# Designing a minibinder against a flavin reductase family protein

The target is a flavin reductase family protein from Chloroflexota.

Target sequence: MKKVEIPLTRAGRLINAGPVVLVTSHYKDKANVMTAAWVTPLSFSPPLVGIAIHPARFTYDLIKKSEQFAINVPGISLLKAVEICGTVSGRDVDKFKKAGITPVDALEIDVPLVEECLGHIECVLVDAFTVGDHTLFVGQVVSASVVEGIFDEVWKLEEEEAKPLHHLGGSFYALLEKRIESPSTEEEEEEGD

Starting binder: MTVKYKKSKIYKFLYHNPNLESPEEIRKLYELSLSFSESDRKEIREFVEKKYGKEKADVIPLD

Predicted complex (target, then binder):
């Protein structure tokens, strides 16, 4: 097959088709919600996740000070909110109101959750590393929840409105089509790589 | 400072010091807990016992 080169600054988009998330944060009288796509699981034991955030973002300041954040997983119904939360600064604007999303109390941390999201991961900041022009915040997971009926061991991907939203890059998004189970691993497939 | 915020400090401390293996680590947890009010320490001690066990909870003073 014929191949063509792409700009190096877009190389990451070949693998960045993971879920887009809404990162929530709070410190004193300020709360924010920020769209992020550079998120990853990092560890099972202890359970850790990572988010890469540019130091210029308002959320960066709030996480550094509070040492808490939450990851909220939006579905397709929140596409407009995801666009707003990715392009509007929260320094002088109530982004929950502007994006039309509902803050609710978290179970374990002092950070609001986005009620309309499909799932939530509540994190305590345990480490931070400068990596090029972003900081990788390492969060220990202290609570995780999902809407009843849409997740068992993984997302079921049945109803369109219950499918996590994925970011391709720029203004382009996707939904995963369907869950596929391997026919060669009928039992005990959890021990993969 | 809320109790949830104080729990977060305990989570972070025990992430970096999971076994409390040295007198210095034990002392640091004790000192961190003294920055909390007496009533908050009581709640935090119960939280630590449930999440991490009695040995670690016993480092946190009741008074």
């Amino acid at each position: 097959m014929k191949k063509v080169e792409i700009p190096l600054t877009r190389a990451g988009r070949l693998i960045n088709a993971g879920p887009v998330v809404l990162v929530t944060s709070h410190y004193k009288d300020k709360a924010n919600v920020m769209t992020a796509a550079w998120v990853t699981p990092l560890s099972f034991s202890p359970p850790l996740v990572g988010i890469a955030i540019h130091p210029a973002r308002f959320t960066y300041d709030l996480i550094k000070k509070s040492e808490q954040f939450a990851i909220n997983v939006p579905g397709i119904s929140l596409l407009k909110a995801v666009e707003i939360c990715g392009t509007v600064s929260g320094r002088d604007v109530d982004k929950f109101k502007k994006a039309g999303i509902t803050p609710v109390d978290a179970l374990e941390i002092d950070v609001p959750l986005v009620e309309e999201c499909l799932g939530h991961i509540e994190c305590v900041l345990v480490d931070a590393f400068t990596v090029g022009d972003h900081t990788l915040f390492v969060g220990q997971v202290v609570s995780a929840s999902v809407v009843e009926g849409i997740f068992d061991e993984v997302w079921k991907l049945e109803e369109e409105e219950a499918k996590p939203l994925h970011h391709l890059g720029g203004s382009f998004y996707a939904l995963l089509e369907k869950r596929i189970e391997s026919p060669s691993t009928e039992e005990e497939e959890e021990e993969g790589d | 400072m809320t109790v949830k915020y104080k729990k977060s400090k305990i989570y972070k401390f025990l992430y970096h010091n999971p076994n409390l293996e040295s007198p210095e680590e034990i002392r640091k947890l004790y000192e961190l807990s003294l920055s909390f009010s007496e009533s908050d320490r009581k709640e935090i001690r119960e939280f630590v016992e449930k999440k991490y066990g009695k040995e670690k909870a016993d480092v946190i003073p009741l008074d």

All structures and changes in binding described here come from calculation, not experiment.

## The binder's first helix and the target's strands

The starting design is the initial reference. The first variant puts glycine in place of its Lys4, histidine in place of Tyr5, leucine in place of Lys12 and phenylalanine in place of Tyr15. On the target, Lys4 hydrogen-bonds to the Ala106 backbone and lies along Glu108, Ile109 and Asp110, while Tyr5 touches Ser66 and makes a backbone hydrogen bond to Asp110. Lys12 rests on target Val126 and forms a salt bridge with Glu67, and Tyr15 covers target Pro46, Leu48 and Val126.

Predicted binding is essentially unchanged, so the reference stays. The binder sits differently, however: positions 4 and 5 lose nearly all contact, Leu12 meets target Val124 and Gln140, and Phe15 meets target Leu8, Glu108 and Val142. New hydrophobic packing may offset the lost polar bonds.

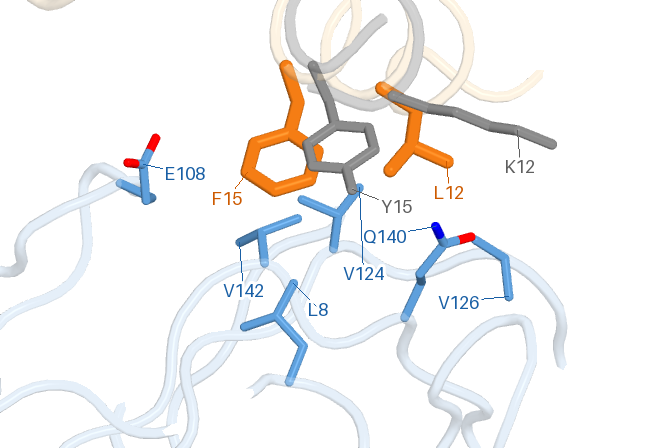
Phenylalanine for Tyr15 and leucine for Lys12 near target Leu8, Val124 and Val142, with the old binder overlaid on the new pose (old side chains gray, new orange, target blue). Only one of the repeated predictions is pictured each time, with dashes for its possible hydrogen bonds; the text follows the consensus of the predictions, so the two can differ.

Arginine in place of Lys12 alone, beside target Glu67 and Val126, is predicted to be tolerated, but brings no gain and is not kept. Arg12 preserves both contacts and adds a hydrogen bond to the backbone of target Leu125. Either long, positive side chain seems to serve.

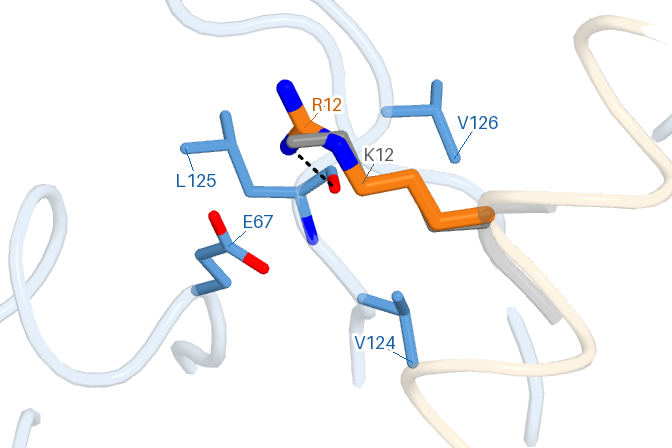
Arginine for Lys12, with target Glu67, Leu125 and Val126.

With tryptophan in place of the same salt-bridging Lys12, the modelled interaction gets much weaker. No reliable pose emerges. The rigid, uncharged ring cannot balance target Glu67 and may be too bulky.

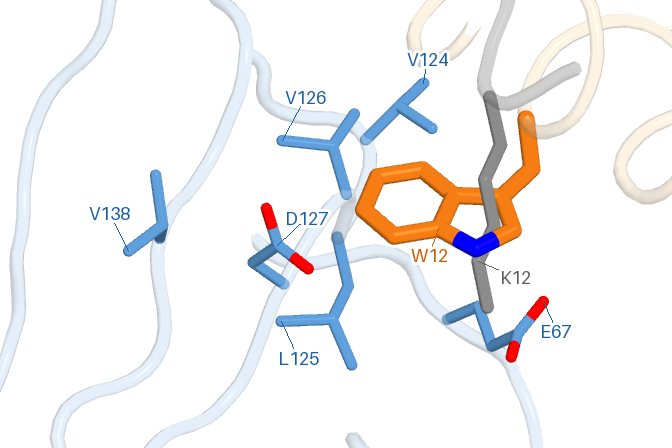
Tryptophan for Lys12, overlaid on the reference pose near target Glu67 and Val126.

The next variant combines leucine in place of Lys4, tryptophan in place of Tyr11, arginine in place of Lys12 and threonine in place of Tyr15. Tyr11 lies against target Val124 and Val142. The calculation strongly disfavors this set and leaves the binder's placement uncertain. Since Arg12 is tolerated alone, suspicion falls on the other replacements.

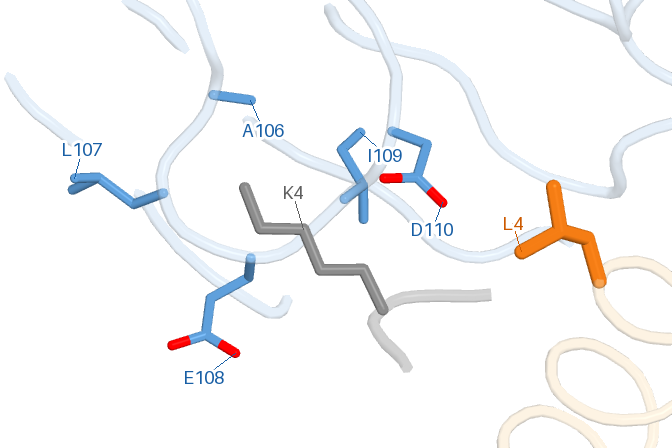
Leucine for Lys4, overlaid on the reference pose beside target Ala106 to Asp110.

On its own, tryptophan in place of Tyr11, over those two valines, reduces predicted binding. Trp11 keeps both and reaches target Gln140, and binder Lys4 gains a backbone hydrogen bond to target Gln68. Yet binder Thr2 and Lys12 lose their packing against target Asp110 and Val126, respectively, suggesting that the larger ring shifts the helix.

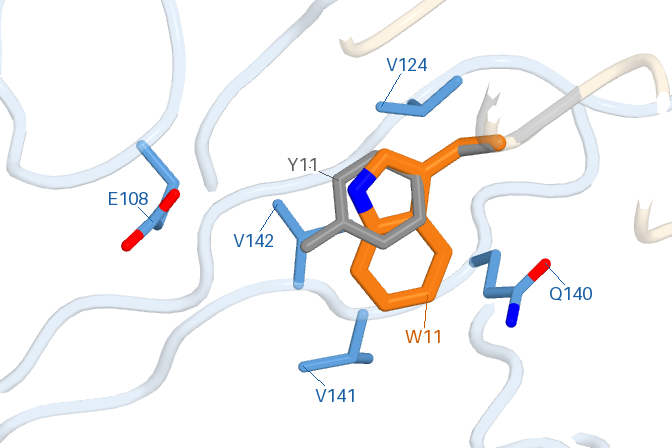
Tryptophan for Tyr11, with target Val124, Gln140 and Val142.

## The binder's N-terminus and aromatic face

Binder Thr2 touches and hydrogen-bonds to target Asp110. Histidine in place of Thr2 is predicted to bind worse. The pose becomes uncertain, perhaps because a small hydroxyl group pairs with that carboxylate more readily than a ring does.

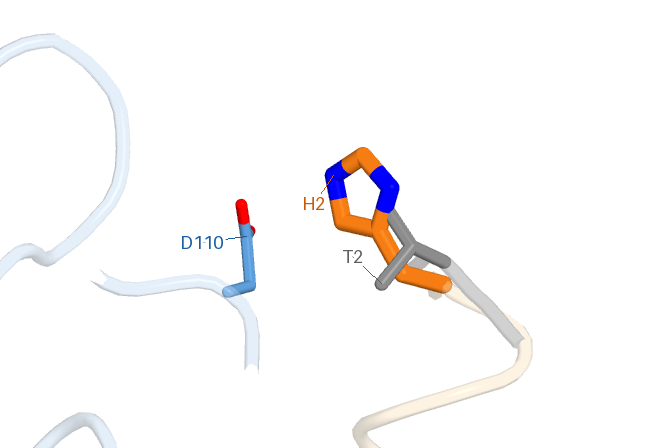
Histidine for Thr2, with target Asp110.

Glycine in place of Lys4, phenylalanine in place of Tyr5, tryptophan in place of Tyr11 and leucine in place of Lys12 together alter contacts running from target Asp110 to Val126. Predicted binding is greatly reduced, with no dependable structure to explain it. Trp11 may contribute, given its effect alone.

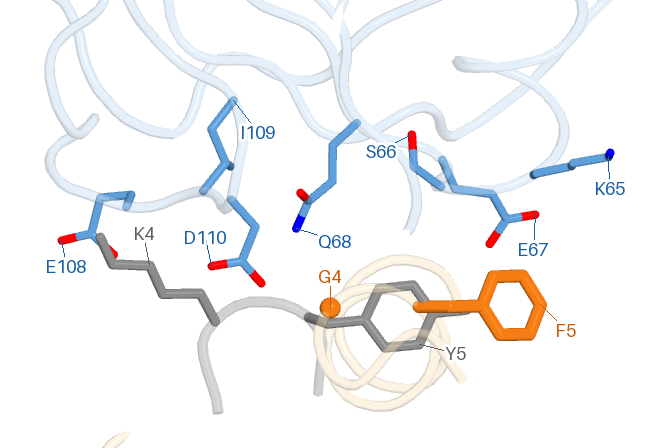
Glycine for Lys4 and phenylalanine for Tyr5, overlaid on the reference pose near target Ser66 and Asp110.

Next comes alanine in place of Tyr15, whose ring covers target Pro46, Leu48 and Val126. This is predicted to be very damaging, and the binder finds no clear position. A methyl group is probably too small to cover this hydrophobic patch.

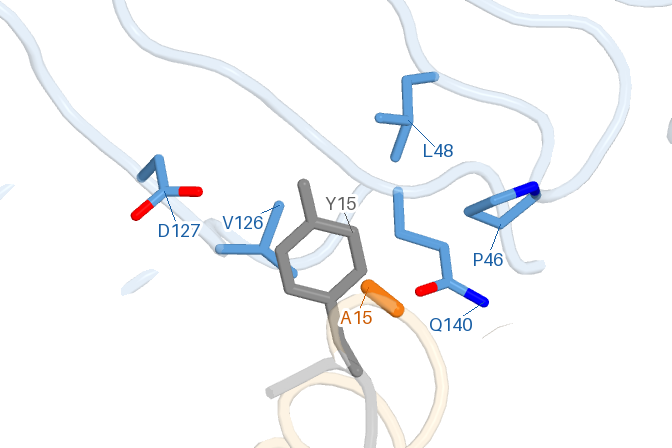
Alanine for Tyr15, with target Pro46, Leu48 and Val126.

Phenylalanine in place of Tyr11, against target Val124 and Val142, is disfavored by the calculation. Phe11 retains both contacts, binder Lys4 gains a backbone hydrogen bond to target Gln68, and binder Lys7 forms a salt bridge with target Glu108. These contacts do not explain the decline.

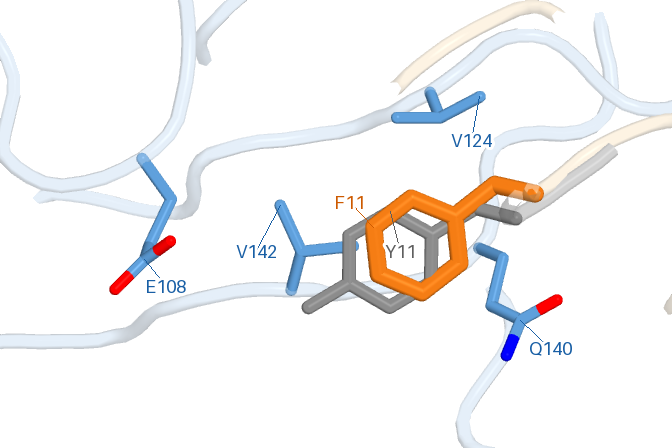
Phenylalanine for Tyr11, with target Glu108, Val124 and Val142.

Binder Ser8 hydrogen-bonds to target Gln68 and touches Val124. Glutamate in place of Ser8 arrives with glycine in place of Lys4 and tryptophan in place of both Tyr5 and Tyr11. The modelled interaction gets far weaker and the pose is unreliable. Three enlarged side chains may crowd this face, though none can be singled out.

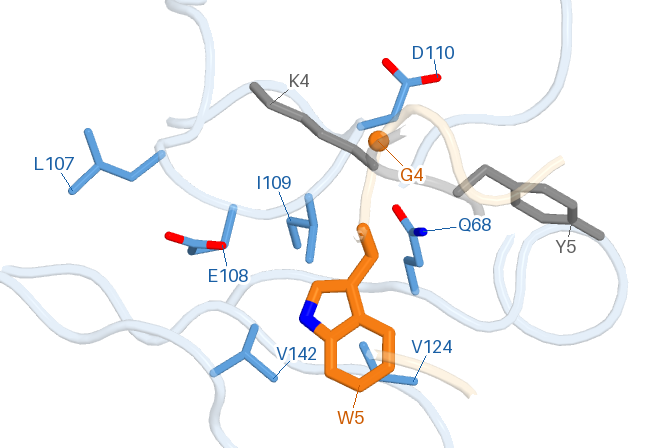
Glycine for Lys4 and tryptophan for Tyr5, with target Gln68, Glu108 and Asp110.

Another variant has alanine in place of Val3, arginine in place of Tyr5, glycine in place of Leu20 and proline in place of Leu62. Only Tyr5 steadily touches the target, at Ser66 and Asp110. Predicted binding is reduced. Arg5 touches both and adds target Tyr27, and the Lys4 backbone bonds to target Gln68, so the cost may lie within the binder's own fold.

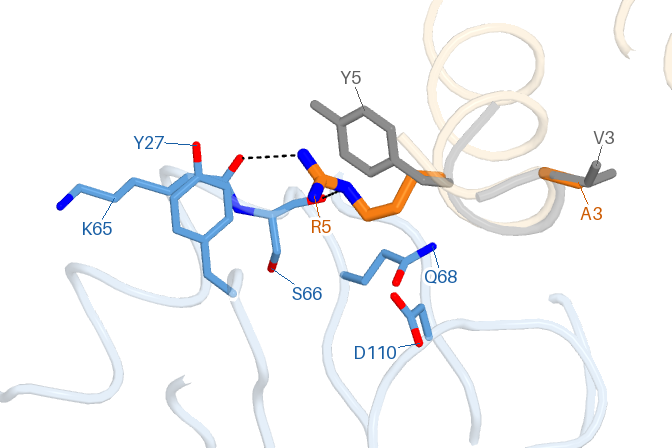
Arginine for Tyr5 and alanine for Val3, with target Tyr27, Ser66 and Asp110.

## Along the target's Val124 and Val126

Binder His16 hydrogen-bonds to the backbone of target Val126. Arginine in place of His16 is predicted to bind much worse, and no convincing complex results. A backbone partner has little freedom to adjust, so the longer arginine may miss the required geometry.

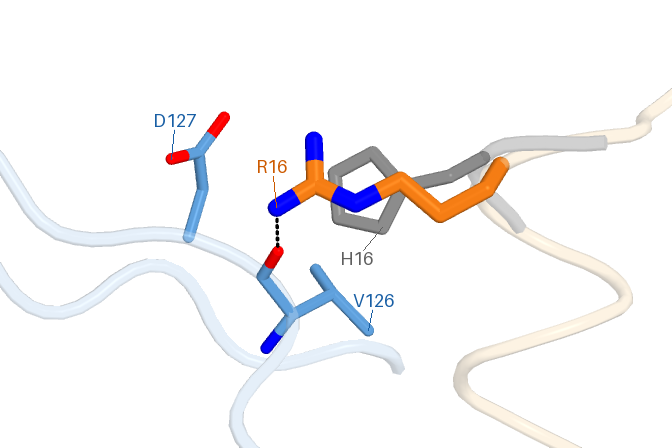
Arginine for His16, with target Val126 and Asp127.

Glutamine in place of Tyr15, on the patch around target Leu48, is heavily disfavored by the calculation. As with alanine, the placement is unresolved. A flexible polar chain appears to be no substitute for a broad ring.

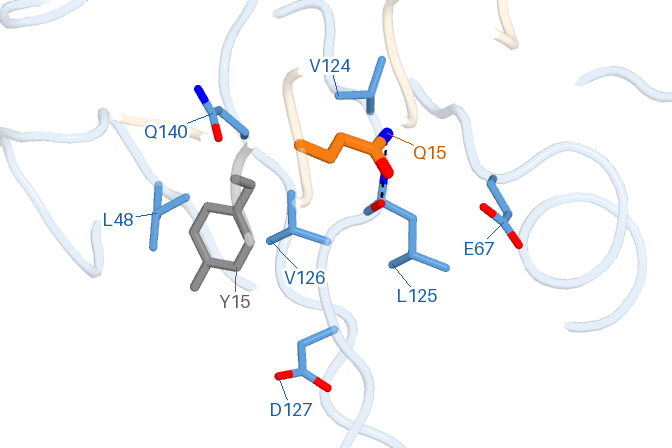
Glutamine for Tyr15, with target Leu48, Val126 and Asp127.

Glycine in place of Tyr5, tryptophan in place of Tyr11, methionine in place of Lys12 and leucine in place of Tyr15 change the partners of target Ser66, Val124, Glu67 and Leu48, respectively. Predicted binding is sharply reduced, without a trustworthy pose. Losing both the salt bridge and the ring at position 15 plausibly adds to the cost of Trp11.

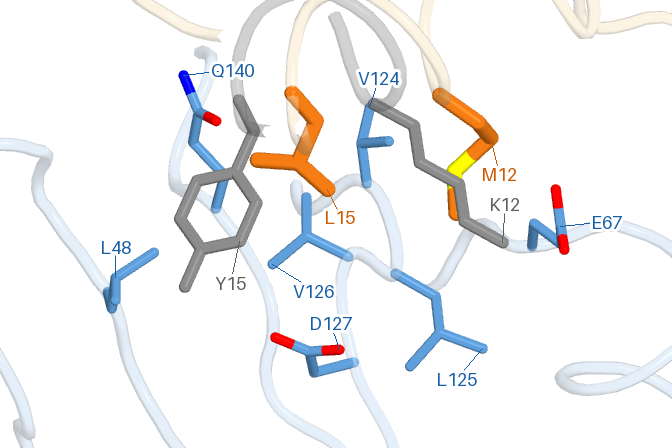
Leucine for Tyr15 and methionine for Lys12, overlaid on the reference pose near target Leu48, Glu67 and Val126.

Isoleucine in place of Tyr11, over target Val124 and Val142, is predicted to be advantageous, and this variant becomes the reference. Ile11 steadily touches only Val124. Both tryptophan and phenylalanine fare worse than tyrosine, so size alone is an unlikely explanation. A compact, branched aliphatic shape may fit the valine surface better than a flat ring.

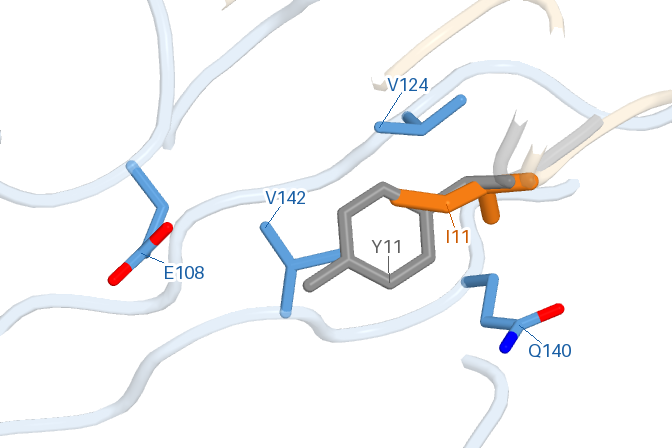
Isoleucine for Tyr11, with target Val124, Gln140 and Val142.

## The target's acidic loop and the binder's third helix

With Ile11 carried forward, the next variant has asparagine in place of Lys4, arginine in place of Tyr5, and isoleucine in place of both Val48 and Glu49. Lys4 and Tyr5 meet the target loop around Asp110, while the other two, in the third helix, make no lasting target contact. The modelled interaction gets stronger, and all four replacements enter the reference.

Asn4 stays against the loop, trading the hydrogen bond to target Ala106 for one to Asp110. Arg5 touches target Ser66, and neither new isoleucine engages the target. Binder Lys7 gains a salt bridge with target Glu108, binder Phe47 settles against that glutamate, and Tyr15 exchanges target Pro46 for Asp127. The two helices may be better seated, but no single replacement can take the credit.

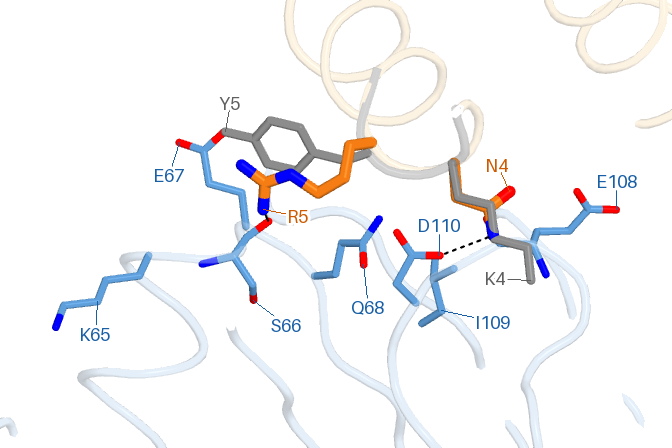
Asparagine for Lys4 and arginine for Tyr5, with target Ser66, Glu108 and Asp110.

Phenylalanine in place of Asn17, a binder loop residue without stable target contact, is predicted to bind worse than this reference. Phe17 makes no stable contact either. Binder Lys12 loses its packing against target Glu67, and binder Lys51 loses both packing and a salt bridge with target Glu108. The loop may influence how the helices sit.

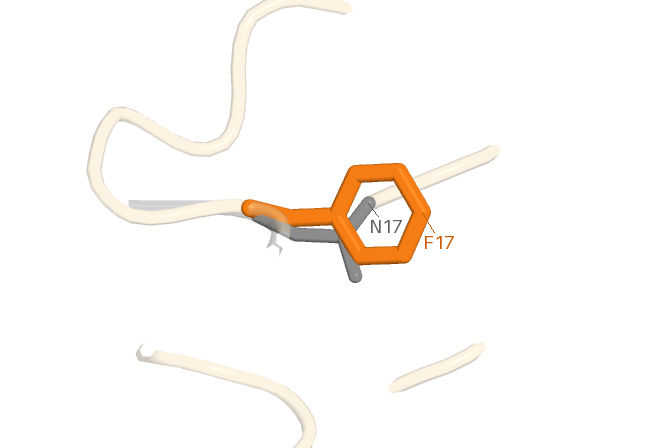
Phenylalanine for Asn17, with no target residue near enough to draw.

Threonine in place of Ile11 and glutamate in place of Lys12 come with methionine in place of Phe47 and phenylalanine in place of Tyr52. On the target, Ile11 now touches Val124 and Gln140, Lys12 pairs with Glu67, and Phe47 meets Glu108 and Val142. Tyr52 lies against target Leu8 and Pro47 and hydrogen-bonds to the Val141 backbone. The set is predicted to be highly damaging and yields no settled pose. Repulsion from Glu67 and loss of the tyrosine hydroxyl are possible causes.

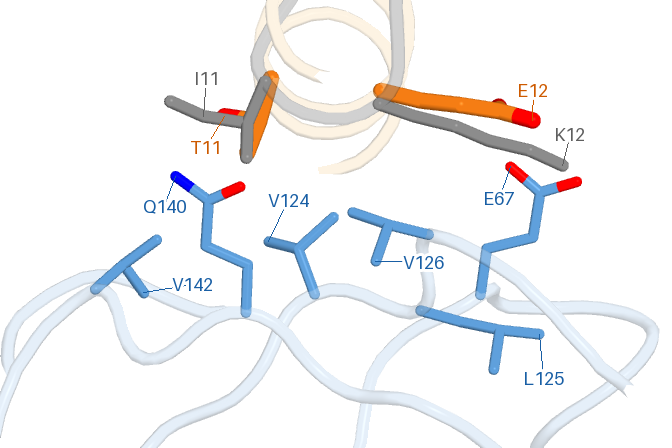
Glutamate for Lys12 and threonine for Ile11, with target Glu67, Val124 and Val126.

## The whole interface

The best design carries Asn4, Arg5, Ile11, Ile48 and Ile49, and is predicted to bind far better than the start, with a well-defined modelled interface.

Final binder: MTVNRKKSKIIKFLYHNPNLESPEEIRKLYELSLSFSESDRKEIREFIIKKYGKEKADVIPLD

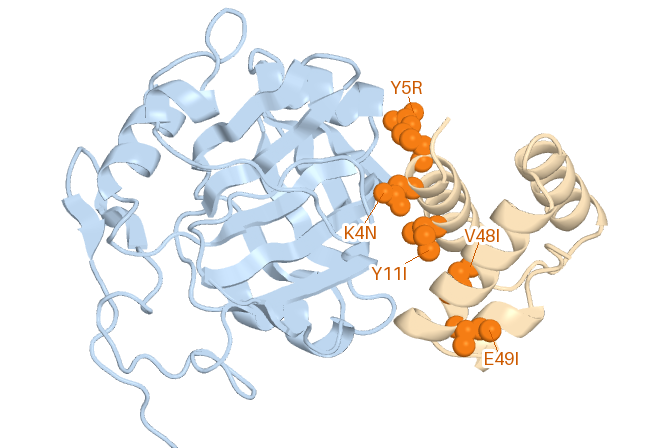
The final complex, with the target pale blue, the binder pale orange and side chains that differ from the start as orange spheres.

The predictions favor a helix that covers the target's hydrophobic strand surface and makes polar bonds around it. Single replacements give the clearest guidance: isoleucine at binder position 11 against target Val124, lysine or arginine at 12 beside Glu67, tyrosine at 15 over Leu48 and Val126, histidine at 16 for the Val126 backbone, and threonine at 2 for Asp110.

Asn4 and Arg5 are favored only as part of a set with Ile48 and Ile49. The modelled contacts also suggest keeping a small hydroxyl side chain at binder position 8 for target Gln68, lysines at 7 and 51 for Glu108, and aromatic rings at 47 and 52, though none is tested alone.

The calculations argue against aromatic rings at position 11, tryptophan at 12, small or flexible polar residues at 15, histidine at 2 and arginine at 16. They also disfavor phenylalanine at 17, even though it lies outside the contact surface.